Designing an antibody Fv against BolA

The binder covers a surface of the gammaproteobacterial cell division protein BolA made up of a helix, a neighboring strand, nearby loops and part of a helix toward the C-terminus. All structures and binding outcomes described here are computed predictions, and none comes from an assay.

Target sequence: MQANELQQVLESKLTDCQVIVNGDDGRHFEVIAIGEVFATLSPVKKQQHVYSGLNELISSGAVHAVQIRTYTPEQWKDAEKLRVG

Starting design: VH: EVQLVESGGGLVQPGGSLRLSCAASGFTLSGSFMNWVRQAPGKGLEWVGEIDYNSKSYTTHYAESVKGRFTISRDDSKNSLYLQMNSLKTEDTAVYYCARLEMLVLSGGGFKFNLDPWGQGTTVTVSS VL: DIVMTQTPLSLSVTPGQPASISCKSSQSFPEDFDYGGYNWVLQKPGQSPQRLIYEGSKRDSGVPDRFSGSGSGTDFTLKISRVEAEDVGVYYCMQVEDHPTFGQGTKLEIK

The two are predicted to dock like this:
Amino acid sequence: MQANELQQVLESKLTDCQVIVNGDDGRHFEVIAIGEVFATLSPVKKQQHVYSGLNELISSGAVHAVQIRTYTPEQWKDAEKLRVG
Amino acid sequence: EVQLVESGGGLVQPGGSLRLSCAASGFTLSGSFMNWVRQAPGKGLEWVGEIDYNSKSYTTHYAESVKGRFTISRDDSKNSLYLQMNSLKTEDTAVYYCARLEMLVLSGGGFKFNLDPWGQGTTVTVSS
Amino acid sequence: DIVMTQTPLSLSVTPGQPASISCKSSQSFPEDFDYGGYNWVLQKPGQSPQRLIYEGSKRDSGVPDRFSGSGSGTDFTLKISRVEAEDVGVYYCMQVEDHPTFGQGTKLEIK
């Protein structure tokens, strides 16, 4: 599965988030989810929220491993200045 | 290899201050959710606090026993985590560990949500 | 805070015999999320803690198969089918569903 395909799936399932997916080997991905919903969630709850859009793909083996990072929109403004690509 | 190394422990009098450092190697601290955990002599593990990976206004949370006295910070350009301890009390005597919160989702529905790696610890003794 | 309650707090075991440690959390973990925040950790004498079991039941790399984890809801168990001398240390259950919290520890000694 390609990163842009995964991104489109996640954006369709996580309507409360902007989603950015990185990964070029079709198996290991970084998922960046940006949304106000994360302002009040614990670290594991943030993972679980994003995972709700992934669980079928992960269970089927279409996605092998995912690193999930979450931001509020305010946090993302700062974080994207420091990231390359 | 993925590694954390604490430093800065020592003997300090009650009411004093101490700053601990935690150097990461084998991974970039940037994007990692980090914790401090302590262990008083002969006692169990006690969470001290956490700091997120959001780059400008790192969100921190603290155990009630240290809130207002301890401050966690990080310098991702130096791959380092810090614990500033002020108004130290004798009950703060402990070995202090830094630890990364690993949050990896694996195929087949597996999750590695745990503290890994742990540092070797640095000893803080608060005594007159 | 999620409170983790461990029993027993001390075990003295004849080599080759089984051991069992129970842990109870004050809150249920999500059923549809394979207990990803629930772990068992071993602290051998003079060492920092190290992971044994993640996801409630999965052995970390290099952990012998005589260690097994099980449980659901609020109740979790670590079992050692045959205790060996290198198993001595303090065992902690730990959760990271919220910020990390730990059981009181179970000291395992050889009788």

Numbering runs sequentially along each chain, not by an antibody scheme. Binder residues carry VH or VL, and unprefixed residues belong to BolA. The template is the best design so far, initially the starting one.

How does VH G108V/VL E97Y compare with the starting design?

Prediction: It is about level by the score, so the template stays. In CDR-H3, VH V108 loses glycine's backbone hydrogen bond to I58. In CDR-L3, VL Y97 rests against V44, giving up glutamate's bonds to S42, K45 and Q48. New contacts of VH L106 with A65 and VH S107 with I58 may offset these losses.

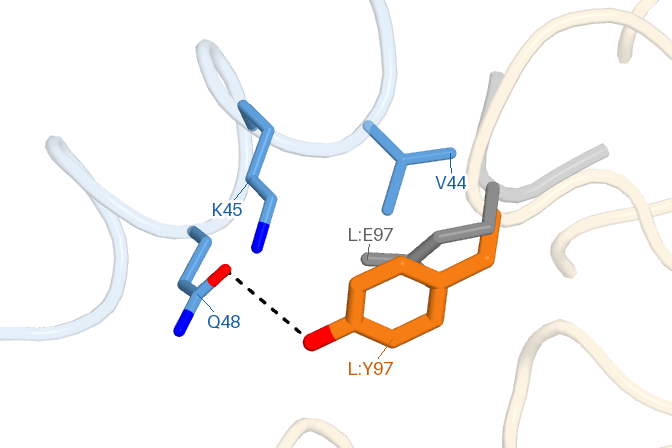
VL E97Y is shown with the old side chain gray, the new one orange, and target V44, K45 and Q48 blue. Dashes in these pictures mark polar contacts in a single prediction; only those that persist from model to model count as bonds in the text.

What does VH L104T/VL E97I do?

Prediction: The modelled interaction gets weaker, and the template stays. VH L104 in CDR-H3 only grazes V66 and Q67, whereas VL E97 makes a salt bridge to K45 that isoleucine cannot form. The candidate cannot be placed reliably on BolA, so its contacts offer no explanation.

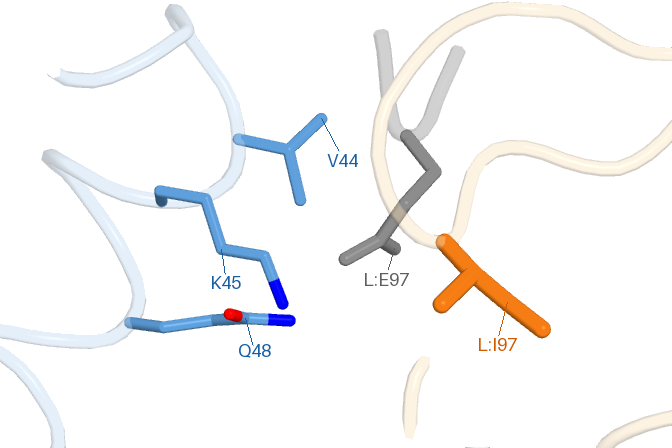
VL E97I is shown with V44, K45 and Q48.

How does VH S107L/VL H99W fare?

Prediction: It is superior by the score and becomes the template. In CDR-L3, VL W99 lies against S42 and P43, where histidine has no lasting contact; a broad aromatic ring plausibly suits the proline. VH L107 in CDR-H3 still touches H64, without serine's backbone bond. VH D52 and VH T59 gain hydrogen bonds to Q75, although VL E97 loses its salt bridge.

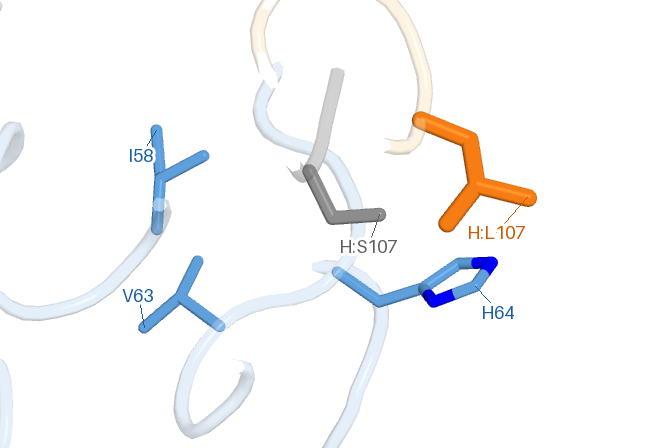
VH S107L is shown with I58, V63 and H64.

What follows from VH N54V/VL D32I?

Prediction: This candidate is expected to be a stronger binder, and both replacements are kept. VH V54 in CDR-H2 touches Y71 as well as Q75, which asparagine already reaches. VL I32 in CDR-L1 meets N55, where aspartate has no stable partner. Added nonpolar contact at either site may explain the gain.

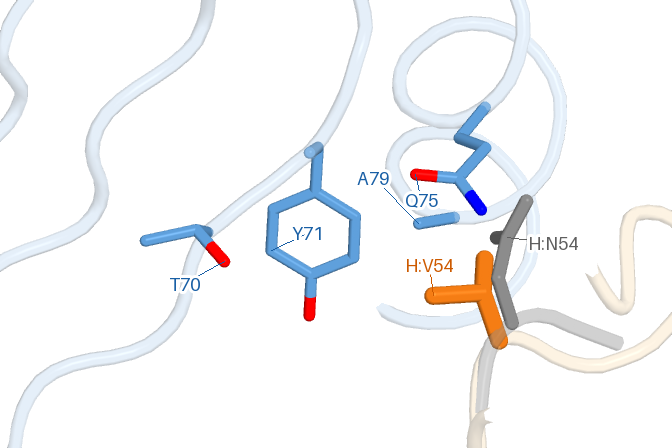
VH N54V is shown with T70, Y71, Q75 and A79.

Where does VH G31W/S55Y stand?

Prediction: The modelled interaction is essentially unchanged, and the template stays. VH W31 in CDR-H1 leans on R69 and VH Y55 in CDR-H2 on L82, residues their small predecessors only brush. VH S57 loses its backbone bond to Q75, and the added aromatic bulk brings no evident net benefit.

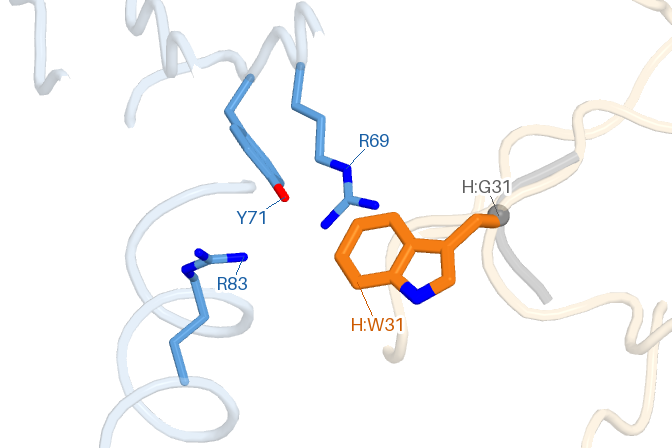
VH G31W is shown with R69, Y71 and R83.

What happens with VH L107W/VL D98K?

Prediction: The candidate is far inferior by the score and is dropped. VH W107 adds contact with G61 and a backbone bond to H64, but the binder shifts and loses hydrogen bonds to Q75. In CDR-L3, VL K98 loses aspartate's contacts with S42 and K45. Positive charge near K45, tryptophan's bulk or both could be responsible.

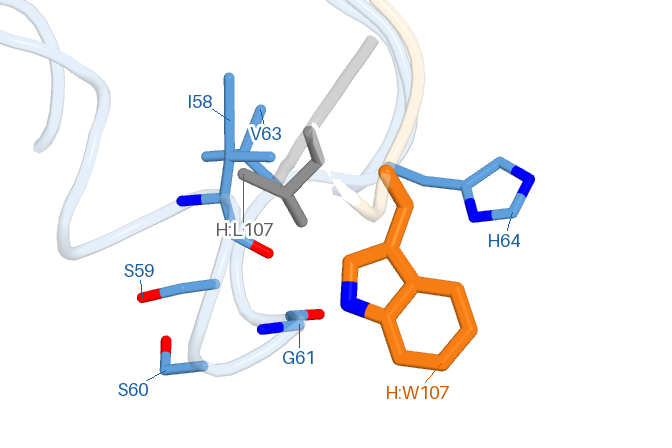
VH L107W is shown with I58, G61 and H64, the old binder laid onto the new pose.

How does VH F33T/Y53E compare?

Prediction: A weaker binder is expected, so the template stays. VH F33 in CDR-H1 covers P43, which the smaller threonine scarcely reaches. VH Y53 in CDR-H2 lies against R69, but glutamate finds no steady partner despite its complementary charge. This patch seems to favor aromatic surface.

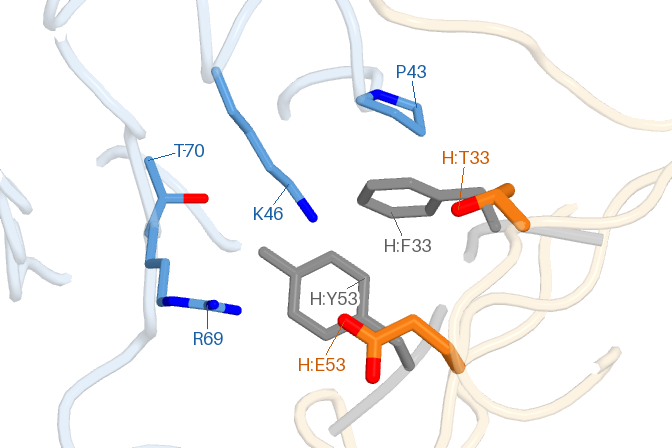
VH F33T/Y53E is shown with P43, K46, R69 and T70.

What is the effect of VH D52S/VL D98E?

Prediction: The modelled interaction weakens, and neither replacement is kept. VH S52 in CDR-H2 loses aspartate's hydrogen bond to Q75. VL E98 stays against K45 but no longer bonds to S42, suggesting that side-chain length matters even when charge is preserved. VL E97 regains its salt bridge to K45, apparently without compensating.

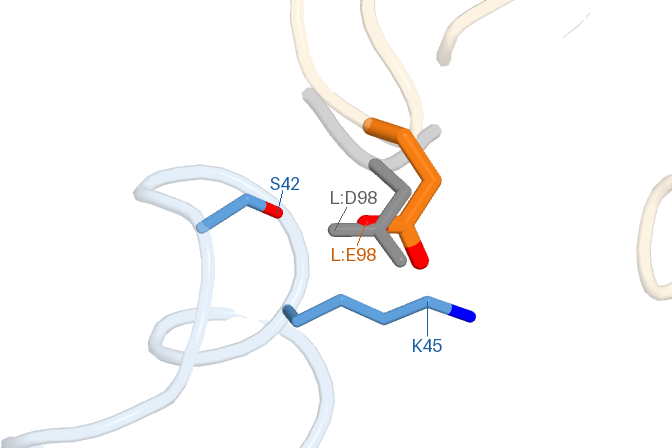
VL D98E is shown with S42 and K45.

How does VH L107Q/F113M perform?

Prediction: It is expected to be a much weaker binder and is set aside. In CDR-H3, VH Q107 adds hydrogen bonds to H64 and contact with G61, while VH M113 touches V44 as phenylalanine does. These local contacts do not explain the drop, though the loss of CDR-H2 bonds to Q75 and D78 may contribute.

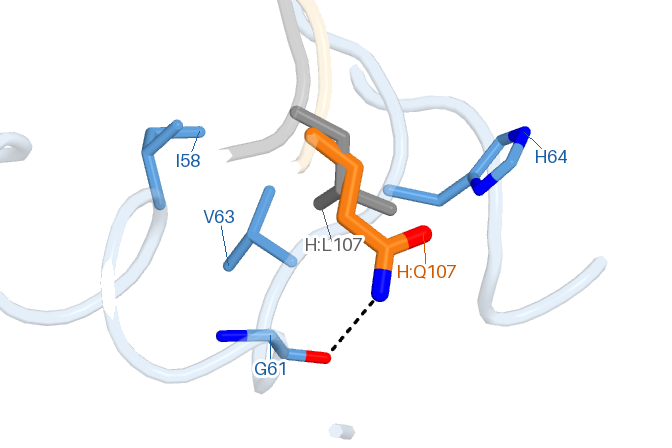
VH L107Q is shown with I58, G61 and H64, the old binder superimposed on the new pose.

What comes of VH M103Y/VL F33L?

Prediction: It is inferior by the score, leaving the template in place. Flexible VH M103 in CDR-H3 fits against P43, V44 and Q47; tyrosine exchanges that fit for a hydrogen bond to R69. In CDR-L1, VL L33 loses phenylalanine's contact with Q48 and Y51. Reduced coverage of the helix is the likely cost.

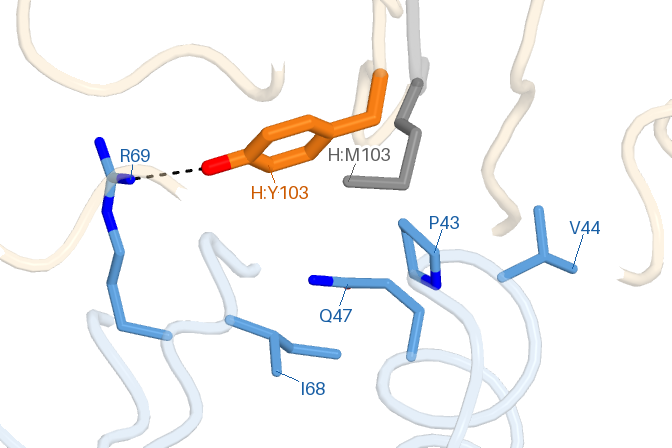
VH M103Y is shown with P43, V44, Q47 and R69.

What does VH F33Y/V105I do?

Prediction: The modelled interaction gets stronger, making this the template. VH Y33 keeps its ring on P43 and adds a hydrogen bond to K46. In CDR-H3, VH I105 settles against Y51, which valine only skims. Both small extensions appear to add contact while preserving the existing fit.

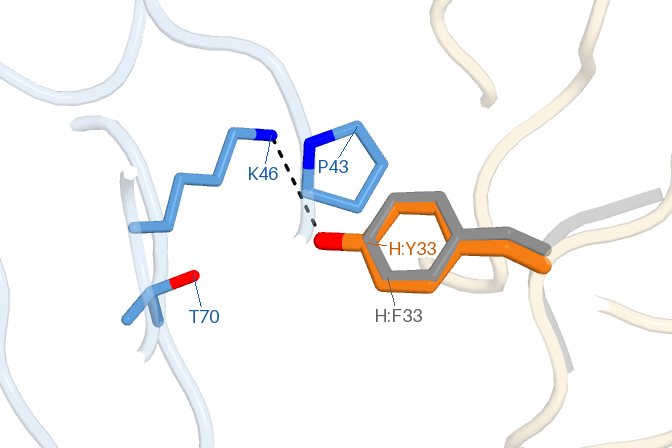
VH F33Y is shown with P43, K46 and T70.

How does VH L106D/VL F33L fare?

Prediction: It is superior by the score, and both replacements carry forward. In CDR-H3, VH D106 hydrogen-bonds to H64 and touches A65, where leucine has no stable contact. Beside it, VH I105 gains a backbone bond to V66 and VH L107 reaches I58, suggesting a better-seated loop. This time VL L33 retains contact with Q48 and Y51, so its fit seems to depend on its surroundings.

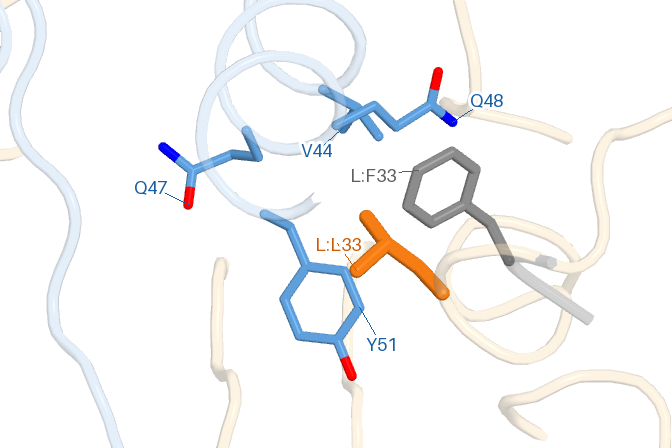
VL F33L is shown with V44, Q47, Q48 and Y51.

Where does VH Y33W/M103H stand?

Prediction: The modelled interaction gets much weaker, and the template stays. VH W33 still covers P43 but lacks tyrosine's hydroxyl and its bond to K46. VH H103 hardly reaches Q47 and gives up methionine's contact with P43. VH D106 also loses hold of H64 and A65, so the disturbance may spread along CDR-H3.

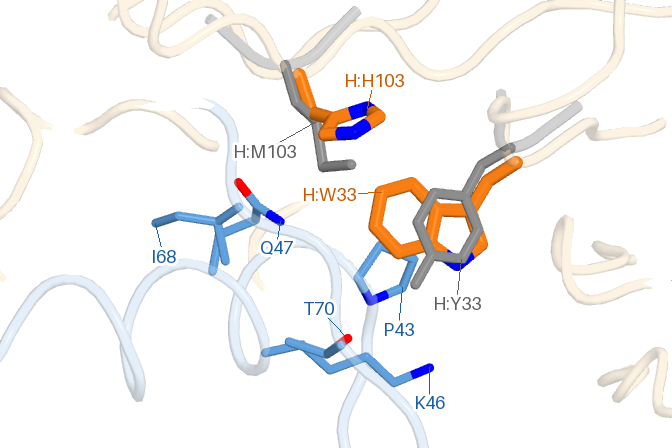
VH Y33W/M103H is shown with P43, K46 and Q47.

What follows from VH V54G/VL E97L?

Prediction: By the score this candidate is far inferior, and it is discarded. Lacking a side chain, VH G54 cannot match valine's fit against Y71 and Q75. VL L97 loses glutamate's hydrogen bond to Q48 and only brushes the helix. Loosening both sites probably accounts for the decline.

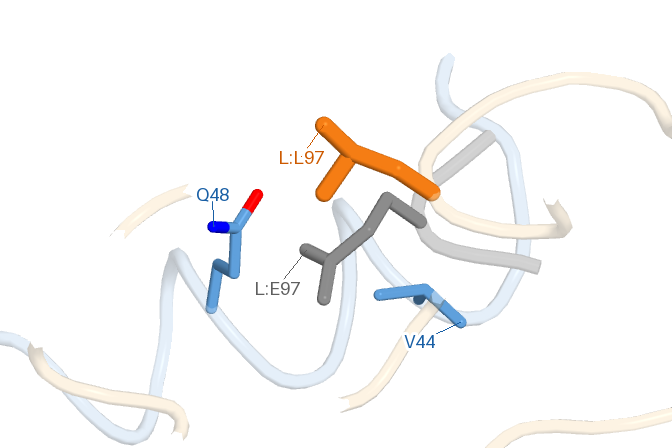
VL E97L is shown with V44 and Q48.

How does VH L107Q/VL I32F compare?

Prediction: It is expected to be a weaker binder and is not kept. VH Q107 hydrogen-bonds to H64 but loses leucine's backbone bond there and its contact with I58. VL I32 spans Q48, Y51 and S52 in this template, whereas phenylalanine reaches only Y51. Aliphatic shapes appear to fit these sites better.

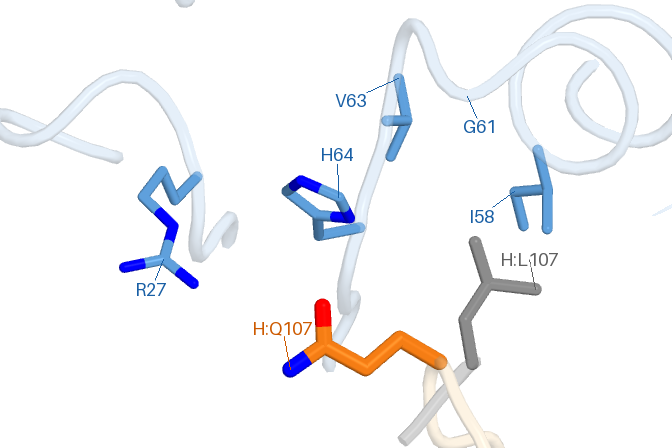
VH L107Q is shown with I58, G61, V63 and H64.

What is the effect of VH Y33M/E50I?

Prediction: A much weaker binder is expected, and the template is unchanged. VH M33 still rests on P43 but does not reproduce tyrosine's hydrogen bond to K46. In CDR-H2, VH I50 only grazes P43, which glutamate lies against. VH S57 and VH T59 also lose their bonds to Q75, suggesting that the pair unsettles the surrounding polar contacts.

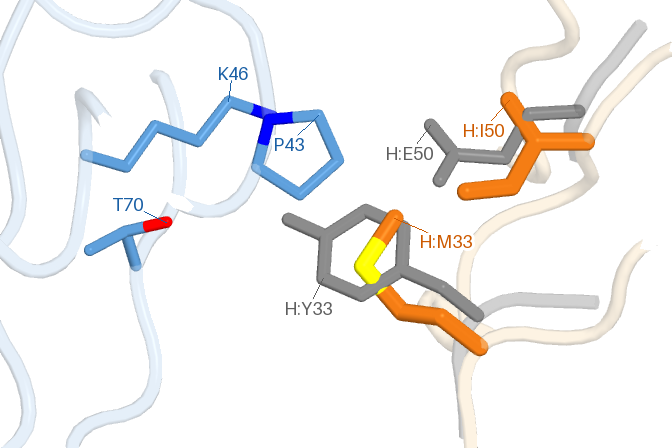
VH Y33M/E50I is shown with P43, K46 and T70.

What happens with VL L33F/W99Y?

Prediction: The candidate is inferior by the score, and the template stays. VL F33 still meets Q48 and Y51, and VL Y99 still meets S42 and P43, so the direct contacts leave the result unexplained. Bonds lost elsewhere, from VH S57 to Q75 and VH D106 to H64, may matter.

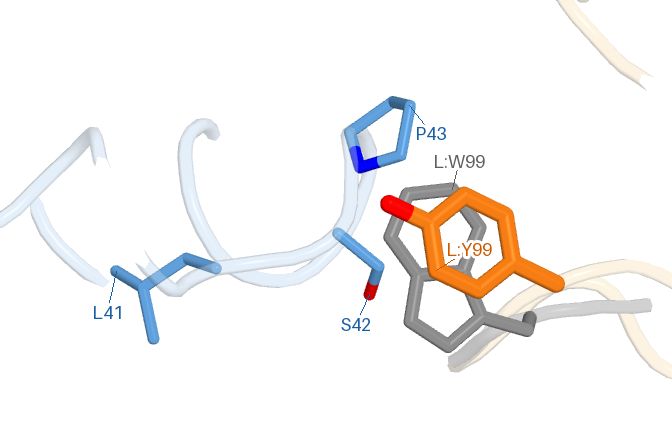
VL W99Y is shown with L41, S42 and P43.

The best design overall carries VH F33Y/N54V/V105I/L106D/S107L and VL D32I/F33L/H99W. It is expected to be a far stronger binder than the starting design, and its interface is modelled with confidence.

Final design: VH: EVQLVESGGGLVQPGGSLRLSCAASGFTLSGSYMNWVRQAPGKGLEWVGEIDYVSKSYTTHYAESVKGRFTISRDDSKNSLYLQMNSLKTEDTAVYYCARLEMLIDLGGGFKFNLDPWGQGTTVTVSS VL: DIVMTQTPLSLSVTPGQPASISCKSSQSFPEILDYGGYNWVLQKPGQSPQRLIYEGSKRDSGVPDRFSGSGSGTDFTLKISRVEAEDVGVYYCMQVEDWPTFGQGTKLEIK

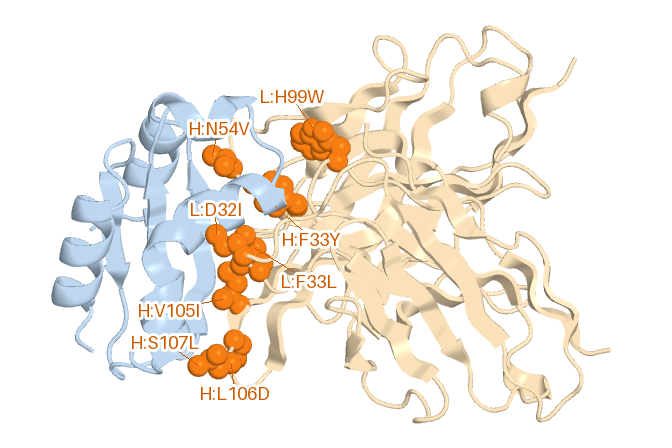
The final complex is shown with BolA pale blue, the binder pale orange, and the side chains that differ from the start as orange spheres.

Because every candidate changes two positions, the preferences at single positions are inferences. Around P43, the predictions favor aromatic and nonpolar cover from VL W99, VH L101, flexible VH M103 and VH Y33, whose hydroxyl also reaches K46. Farther along the helix, they favor aliphatic VH I105, VL I32 and VL L33 around Y51, alongside the rings of VH F111 on Y51 and VH F113 on V44 and Q47. Leucine at VH 107 suits I58 and H64, while aromatic VH Y53 and compact VH V54 cover R69, Y71 and Q75. Acidic side chains are favored where they supply hydrogen bonds: VH D52 to Q75, VH D106 to H64, VL E97 to Q48 and VL D98 to S42.

The predictions disfavor candidates that put a positive charge near K45, an aliphatic residue at VL 97, a ring at VH 103, or tryptophan or glutamine at VH 107. They also disfavor those that give up tyrosine at VH 33 or VH 53, or shrink VH 52 or VH 54. A new local contact is no guarantee of a better modelled interaction, especially when the CDR-H2 bonds to Q75 are lost in exchange.